Fitting a minibinder to a gene transfer agent protein

How do you cover a greasy patch while satisfying the charged and polar groups around it? That is the problem posed by this site on a gene transfer agent family protein from Bradyrhizobium, approached here with a two-helix, 63-residue minibinder. Every structure and binding effect described below is computed, not measured.

Target sequence: MGGNPLKGEVSFVGSDGESRKLSFSAEALFRLEEQLGKKMGAIEADMRDPEKFGLGVIRTMFWAGLLDLYPDLELKDVGRHFSRVDPVEACSLVVRAFNGAFGTLTEAAPAIPPEPGQTQ

Starting binder: HPRRRITRREFERARDFIRGSIDFLEELFKRLGLDTPRGRREIRELRREGEELIRELRELVIP

Co-folded model of the target and the binder:
């Protein structure tokens, strides 16, 4: 799949056939935690329940990564717009975009110690 | 491409997050029945890319 993980963006082909990007800005991550009602550490704890964390959580993360393109996108509508992305690709895109967020972190000056709920 | 130097602590956090996210995804594939030949190939690719990113970040560490 296209995109450079060091840039914090990944590309995929949307349902309309156009190239789209996932990007996990700080705002996207904030919106993700609000949507799930959990900090990232608690999301990891849900990994033991495939019905709750599996593709549903990945779909939620995918939704958050699209909010720059679709600020009013509701979670229930994500699949309608992006049906060309199969589950393996969706999971891979999310992980690549998250790993690329560390590239974005190293570009941004940490004027205040970054305290994202990240790592592990 | 970032040119900013990073601290050792920042590097270690980034390294642990990169490796942990891939480990997490591998476990998720197993739970969802996506550990097919394609799924396993994708995990291998992600690990290769992740280790390359870790090497690049290591070059940015302040001595």
């Amino acid at each position: 799949m296209g995109g450079n993980p060091l840039k914090g963006e990944v590309s995929f082909v949307g349902s309309d056939g156009e190239s789209r990007k996932l990007s996990f800005s700080a705002e996207a991550l904030f919106r993700l935690e609000e949507q799930l009602g959990k900090k990232m550490g608690a999301i990891e704890a849900d990994m033991r329940d495939p019905e709750k964390f599996g593709l549903g959580v990945i779909r939620t993360m995918f939704w958050a990564g699209l909010l720059d393109l679709y600020p009013d996108l509701e979670l229930k509508d994500v699949g309608r717009h992006f049906s060309r992305v199969d589950p393996v690709e969706a999971c891979s895109l999310v992980v690549r975009a998250f790993n690329g967020a560390f590239g974005t972190l190293t570009e941004a000056a940490p004027a205040i110690p970054p305290e994202p709920g990240q790592t592990q | 491409h970032p040119r900013r130097r990073i601290t050792r602590r920042e590097f270690e956090r980034a390294r642990d997050f990169i490796r942990g996210s891939i480990d997490f995804l591998e476990e998720l594939f197993k739970r969802l029945g996506l550990d097919t030949p394609r799924g396993r190939r994708e995990i291998r690719e992600l690990r290769r890319e992740g280790e390359e990113l870790i090497r690049e970040l290591r070059e940015l560490v302040i001595p």

Each mutant is compared with the baseline, the best design so far, and its mutations carry forward only if it improves on it.

Modeling suggests that with E56Y the binder retains its affinity. Binder Glu56, in the second helix, only grazes target Leu6. Tyrosine rests against that leucine, to no evident benefit.

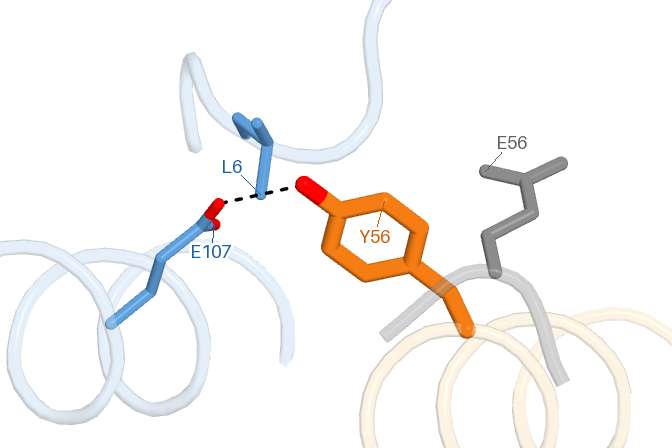
E56Y near target Leu6 and Glu107, with the old side chain gray, the new one orange and target residues blue. Only one of the repeated predictions is pictured each time, with dashes for its possible hydrogen bonds; the text goes by what most predictions agree on, which may be fewer bonds.

The I22Q and L28H mutant is predicted to bind less strongly. In the binder's first helix, Ile22 brushes target Val95 and Asn99, while Leu28 lies against target Phe53. The mutant cannot be placed reliably, perhaps because two greasy side chains have become polar.

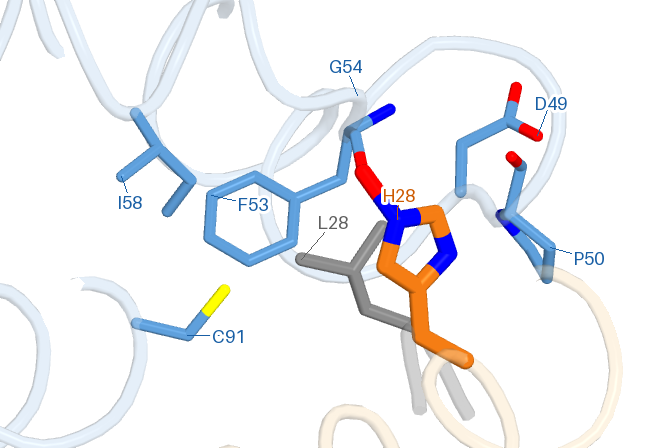
L28H near target Phe53 and Gly54.

Introducing P2E and E42W is expected to lower binding. Binder Pro2 has no lasting contact, but second-helix Glu42 hydrogen-bonds to target Ser92 and forms a salt bridge with target Arg96. No dependable binding arrangement emerges, possibly because tryptophan cannot supply that charge.

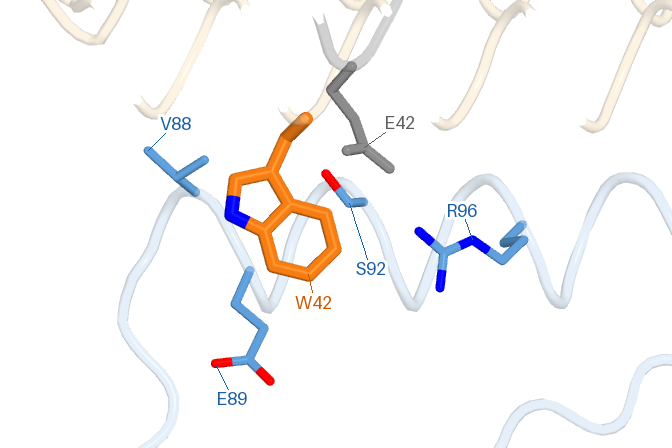
E42W near target Val88, Ser92 and Arg96.

L53R is likely a wash. Binder Leu53 touches target Leu6 and Asn99, whereas arginine hydrogen-bonds to the backbone of target Gly100, apparently an even trade.

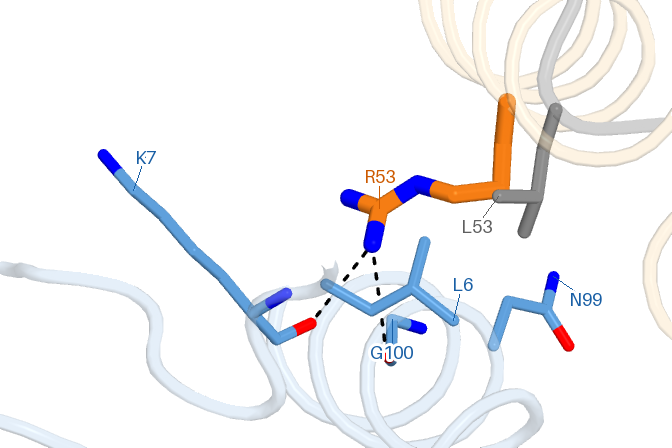
L53R near target Leu6, Asn99 and Gly100.

E10A leaves an equally good predicted binder. Binder Glu10 skims target Pro110 and alanine skims target Thr106, so little seems to be at stake.

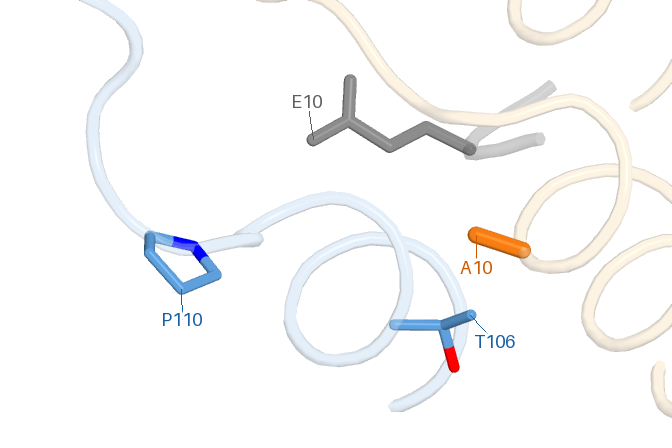
E10A near target Thr106 and Pro110.

Modeling suggests that with F17M and R31K the binder gains affinity, making this the new baseline. In the first helix, flexible Met17 keeps the phenylalanine's contact with target Phe102 and exchanges target Phe98 for Glu44. Binder Lys31 stays against target Pro50 and adds a salt bridge to target Glu51. Binder Arg3 and Arg4 also gain hydrogen bonds to target Thr106. Either mutation could be responsible.

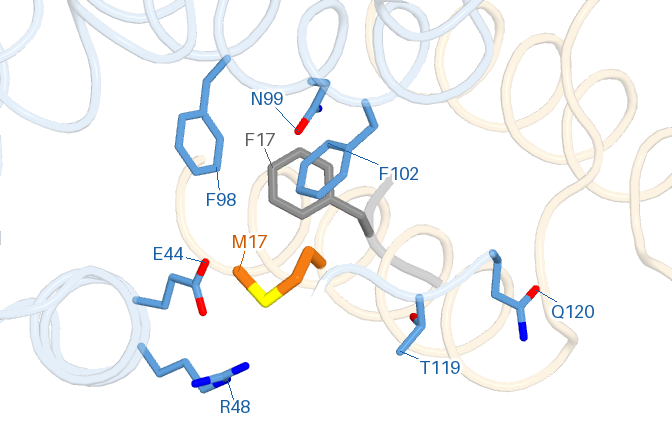
F17M near target Glu44, Phe98 and Phe102.

The R4K and E42M mutant is expected to bind more weakly. In the binder's opening loop, Lys4 gives up hydrogen bonds to target Leu105 and Thr106 and leans on target Ala109. Binder Met42 still touches target Val88 but loses the bonds to target Ser92 and Arg96. Packing seems a poor substitute for these polar links.

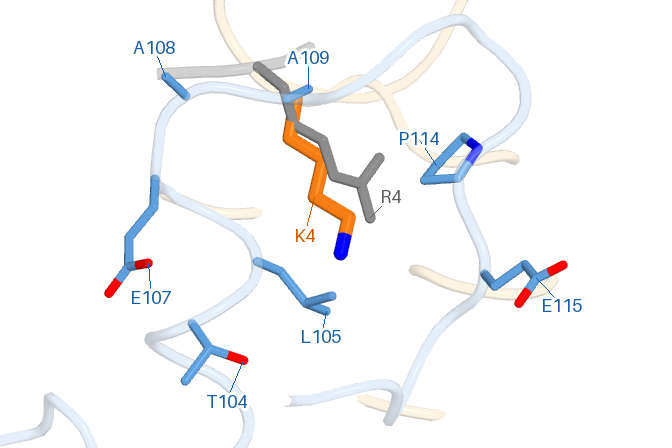
R4K near target Leu105 and Ala109.

Introducing R3N and I18Y is predicted to lower binding. Binder Arg3 hydrogen-bonds to target Thr106, and first-helix Ile18 nestles against target Asn99 and Phe102. Neither replacement holds a contact and the binder shifts, perhaps because tyrosine is too bulky here.

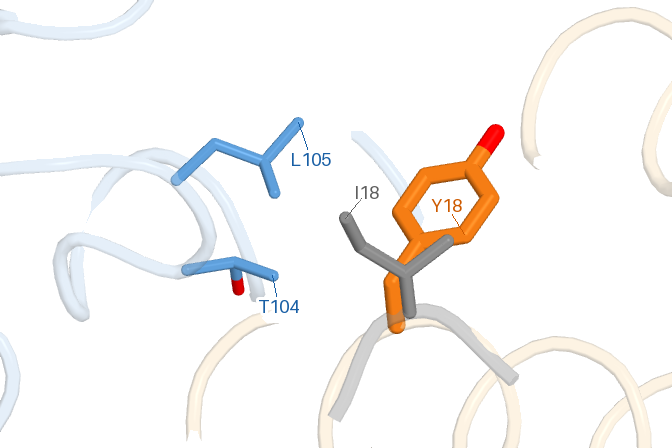
I18Y near target Thr104 and Leu105, with the old binder overlaid on the new pose.

E42D is likely a large setback. Binder Glu42 reaches target Val88, Ser92 and Arg96, but with aspartate the binder finds no convincing placement. The charge is unchanged and the side chain is just one carbon shorter, which suggests that reach matters.

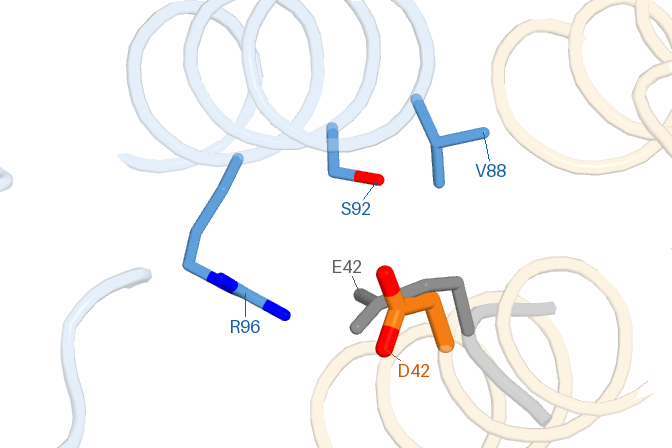
E42D near target Val88, Ser92 and Arg96.

M17D with L60S leaves predicted binding about the same. Binder position 17 loses target Glu44 and Phe102, and position 60 loses target Thr106. The binder shifts, and new contacts from its first helix to target Val95, Ser92 and Gly54 may compensate.

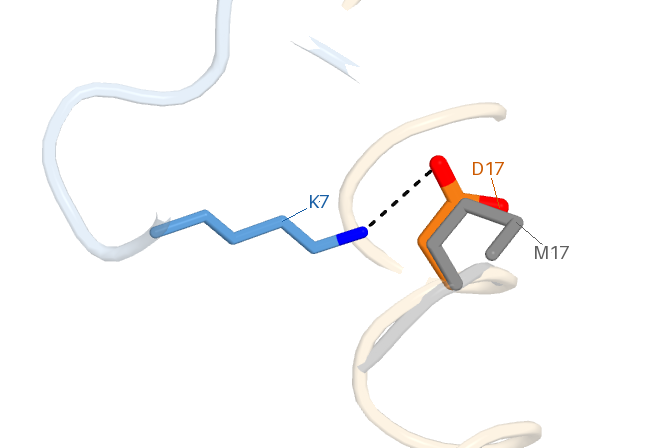
M17D near target Lys7, with the old binder overlaid on the new pose.

Modeling suggests that with R3L and L60H the binder gains a great deal of affinity, and both join the baseline. Binder Leu3 replaces a hydrogen bond to target Thr106 with packing, while His60, late in the second helix, touches that threonine as leucine did. Elsewhere, binder Ile6 meets target Leu105, binder Arg9 pairs with target Glu115, and binder Arg13 bonds to the backbone of target Pro113. Some contacts disappear, but a better hold on the target's tail may outweigh them.

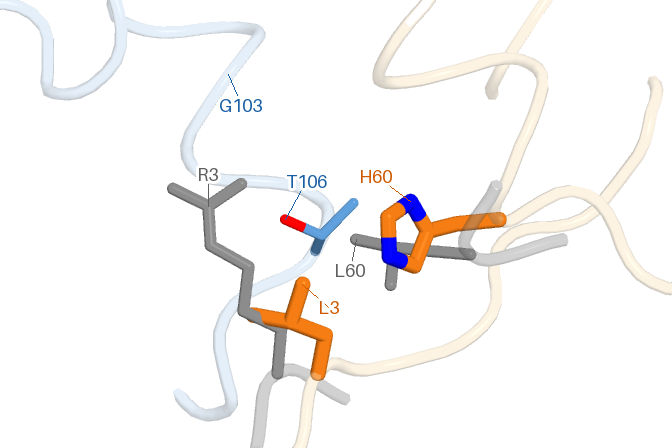
R3L and L60H near target Gly103 and Thr106.

The E10R and L46G mutant is predicted to bind far less strongly. Binder Glu10 sits on target Pro114, near the like charge of target Glu115, and binder Leu46 covers target Ser92 and Arg96. The mutant's placement is uncertain. Arginine could ease the repulsion, but glycine removes a packing side chain and may loosen the second helix.

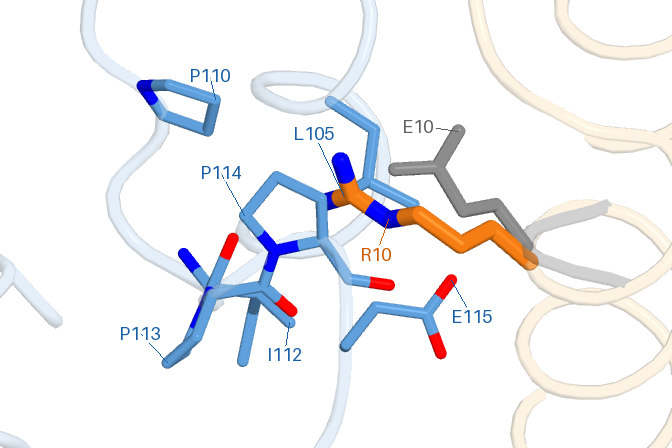
E10R near target Pro114 and Glu115, with the mutant overlaid on the earlier pose.

Introducing E45Y and E49Y is expected to lower binding sharply. In the second helix, binder Glu45 grazes target Arg96 and binder Glu49 forms a salt bridge with it. Both tyrosines lie against the arginine but cannot balance its charge. That may explain the drop, along with lost bonds from binder Arg9 and Arg13 to the target's tail.

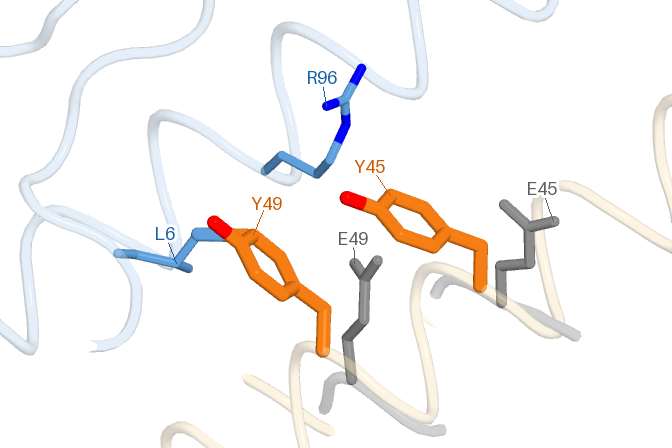
E45Y and E49Y near target Leu6 and Arg96.

F24S is likely a large improvement, and it enters the baseline. Binder Phe24, in the first helix, spreads across target Met47, Arg48, Asp49, Pro50 and Phe53. Serine still touches target Arg48 and Phe53 and hydrogen-bonds to the target backbone at Met47, Arg48 and Asp49. A smaller side chain may fit better where this target helix turns into a loop.

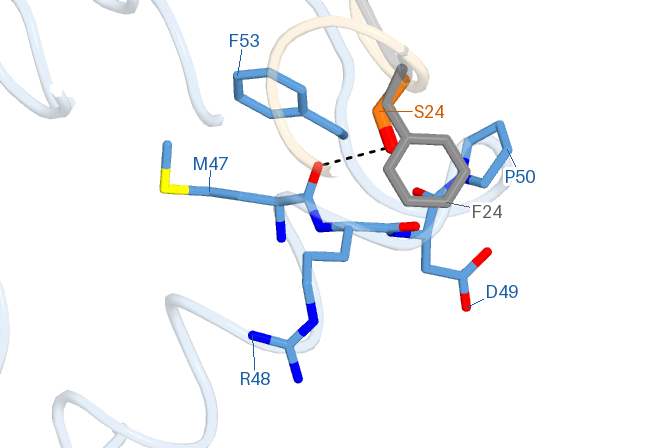
F24S near target Met47, Arg48, Asp49 and Phe53.

L28W with E49W leaves a much weaker predicted binder. Binder Leu28 touches target Gly54, while tryptophan also reaches target Phe53, Leu55 and Cys91. Binder Trp49 likewise spreads out but forfeits the salt bridge to target Arg96. Binder Ile18 and Ser24 lose hydrogen bonding too, so the added bulk seems to cost polar fit.

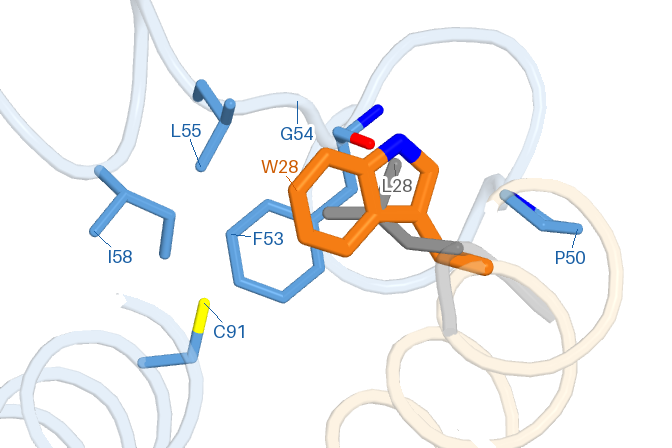
L28W near target Phe53, Gly54, Leu55 and Cys91.

Modeling suggests that with M17R and E49M the binder loses affinity. Binder Met17 now sits among target Glu44, Met47, Arg48, Phe98 and Phe102. Arginine keeps only Glu44 and Phe98 of these, adding a bond to the backbone of target Asn99. Binder Met49 touches target Arg96 without pairing charges. Either loss could matter.

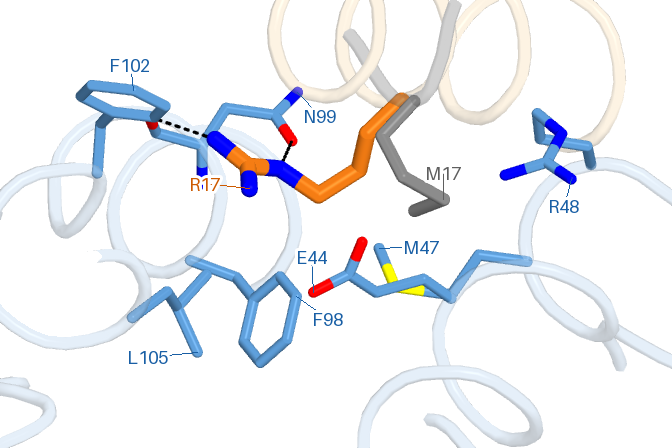
M17R near target Glu44, Phe98, Asn99 and Phe102.

The L34M mutant is expected to bind about as strongly as the baseline. Between the binder's helices, Leu34 rests on target Val88. Methionine adds target Pro87, but the two greasy side chains appear interchangeable.

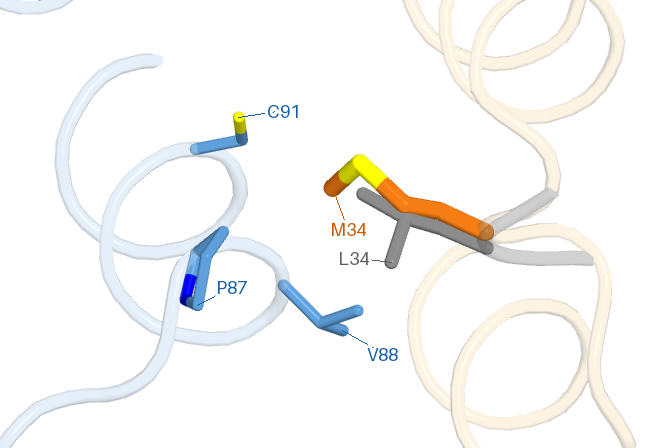
L34M near target Pro87 and Val88.

Introducing S24V is predicted to leave binding intact. Valine loses serine's hydrogen bonds to the target backbone and instead fits against target Arg48, Asp49, Pro50 and Phe53. The earlier gain may therefore owe more to small size than to the hydroxyl.

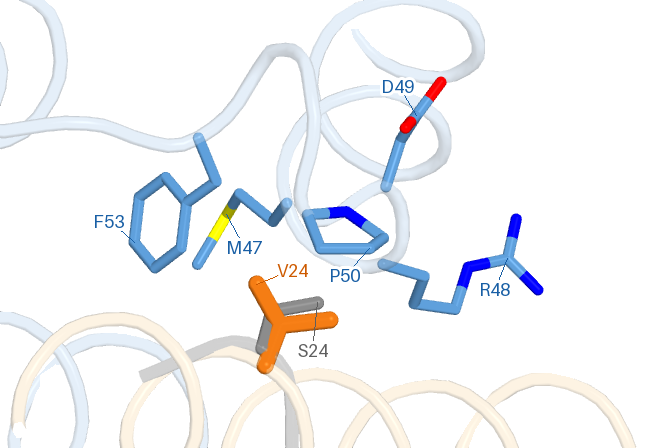
S24V near target Arg48, Asp49, Pro50 and Phe53.

E10D with S24E is likely a setback. Binder position 10 loses its faint contact with the target's tail. Binder Glu24 touches target Arg48, Pro50 and Phe53 without serine's hydrogen bonds, and binder Lys31 loses its salt bridge to target Glu51. A longer, charged side chain may fit this turn poorly.

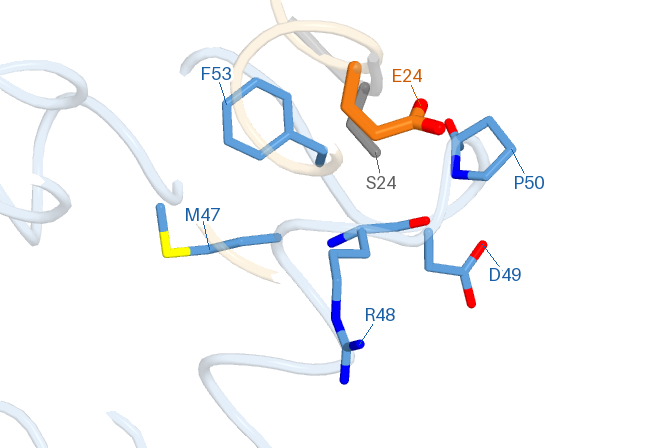
S24E near target Arg48, Pro50 and Phe53.

The best design carries R3L, F17M, F24S, R31K and L60H. Its interface is modeled with confidence, and it is predicted to bind far better than the starting binder.

Final binder: HPLRRITRREFERARDMIRGSIDSLEELFKKLGLDTPRGRREIRELRREGEELIRELREHVIP

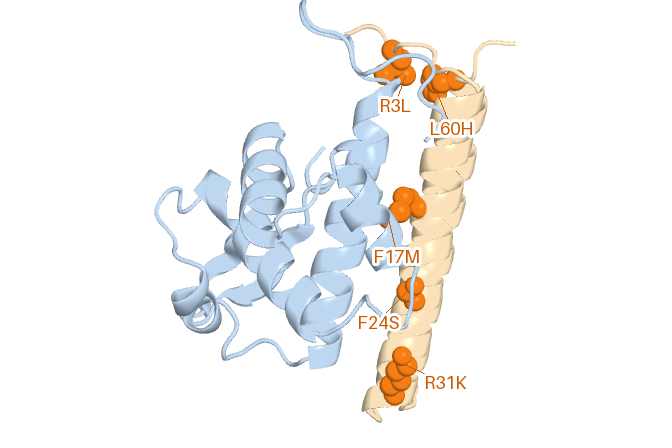
The final complex, with the target pale blue, the binder pale orange and side chains that differ from the start as orange spheres.

The predictions favor a greasy first-helix face with polar anchors nearby. Binder Met17 and Ile18 cover target Phe102, while binder Leu25 and Phe29 cover target Cys91 and neighboring valines. Binder position 24 does best with something small, either serine or valine. Facing target Arg96, the second helix favors glutamate at 42 and probably at 49, with Leu46 between them. Binder Met17 with Lys31, and Leu3 with His60 beside target Thr106, are favored as pairs, their separate contributions unknown.

The clearest things to avoid in the binder are phenylalanine at 24 and the shorter acid at 42. Less certainly, because these mutations come with partners, the predictions also disfavor uncharged residues at 42 or 49, glycine at 46, and aromatic rings at 18 or 28.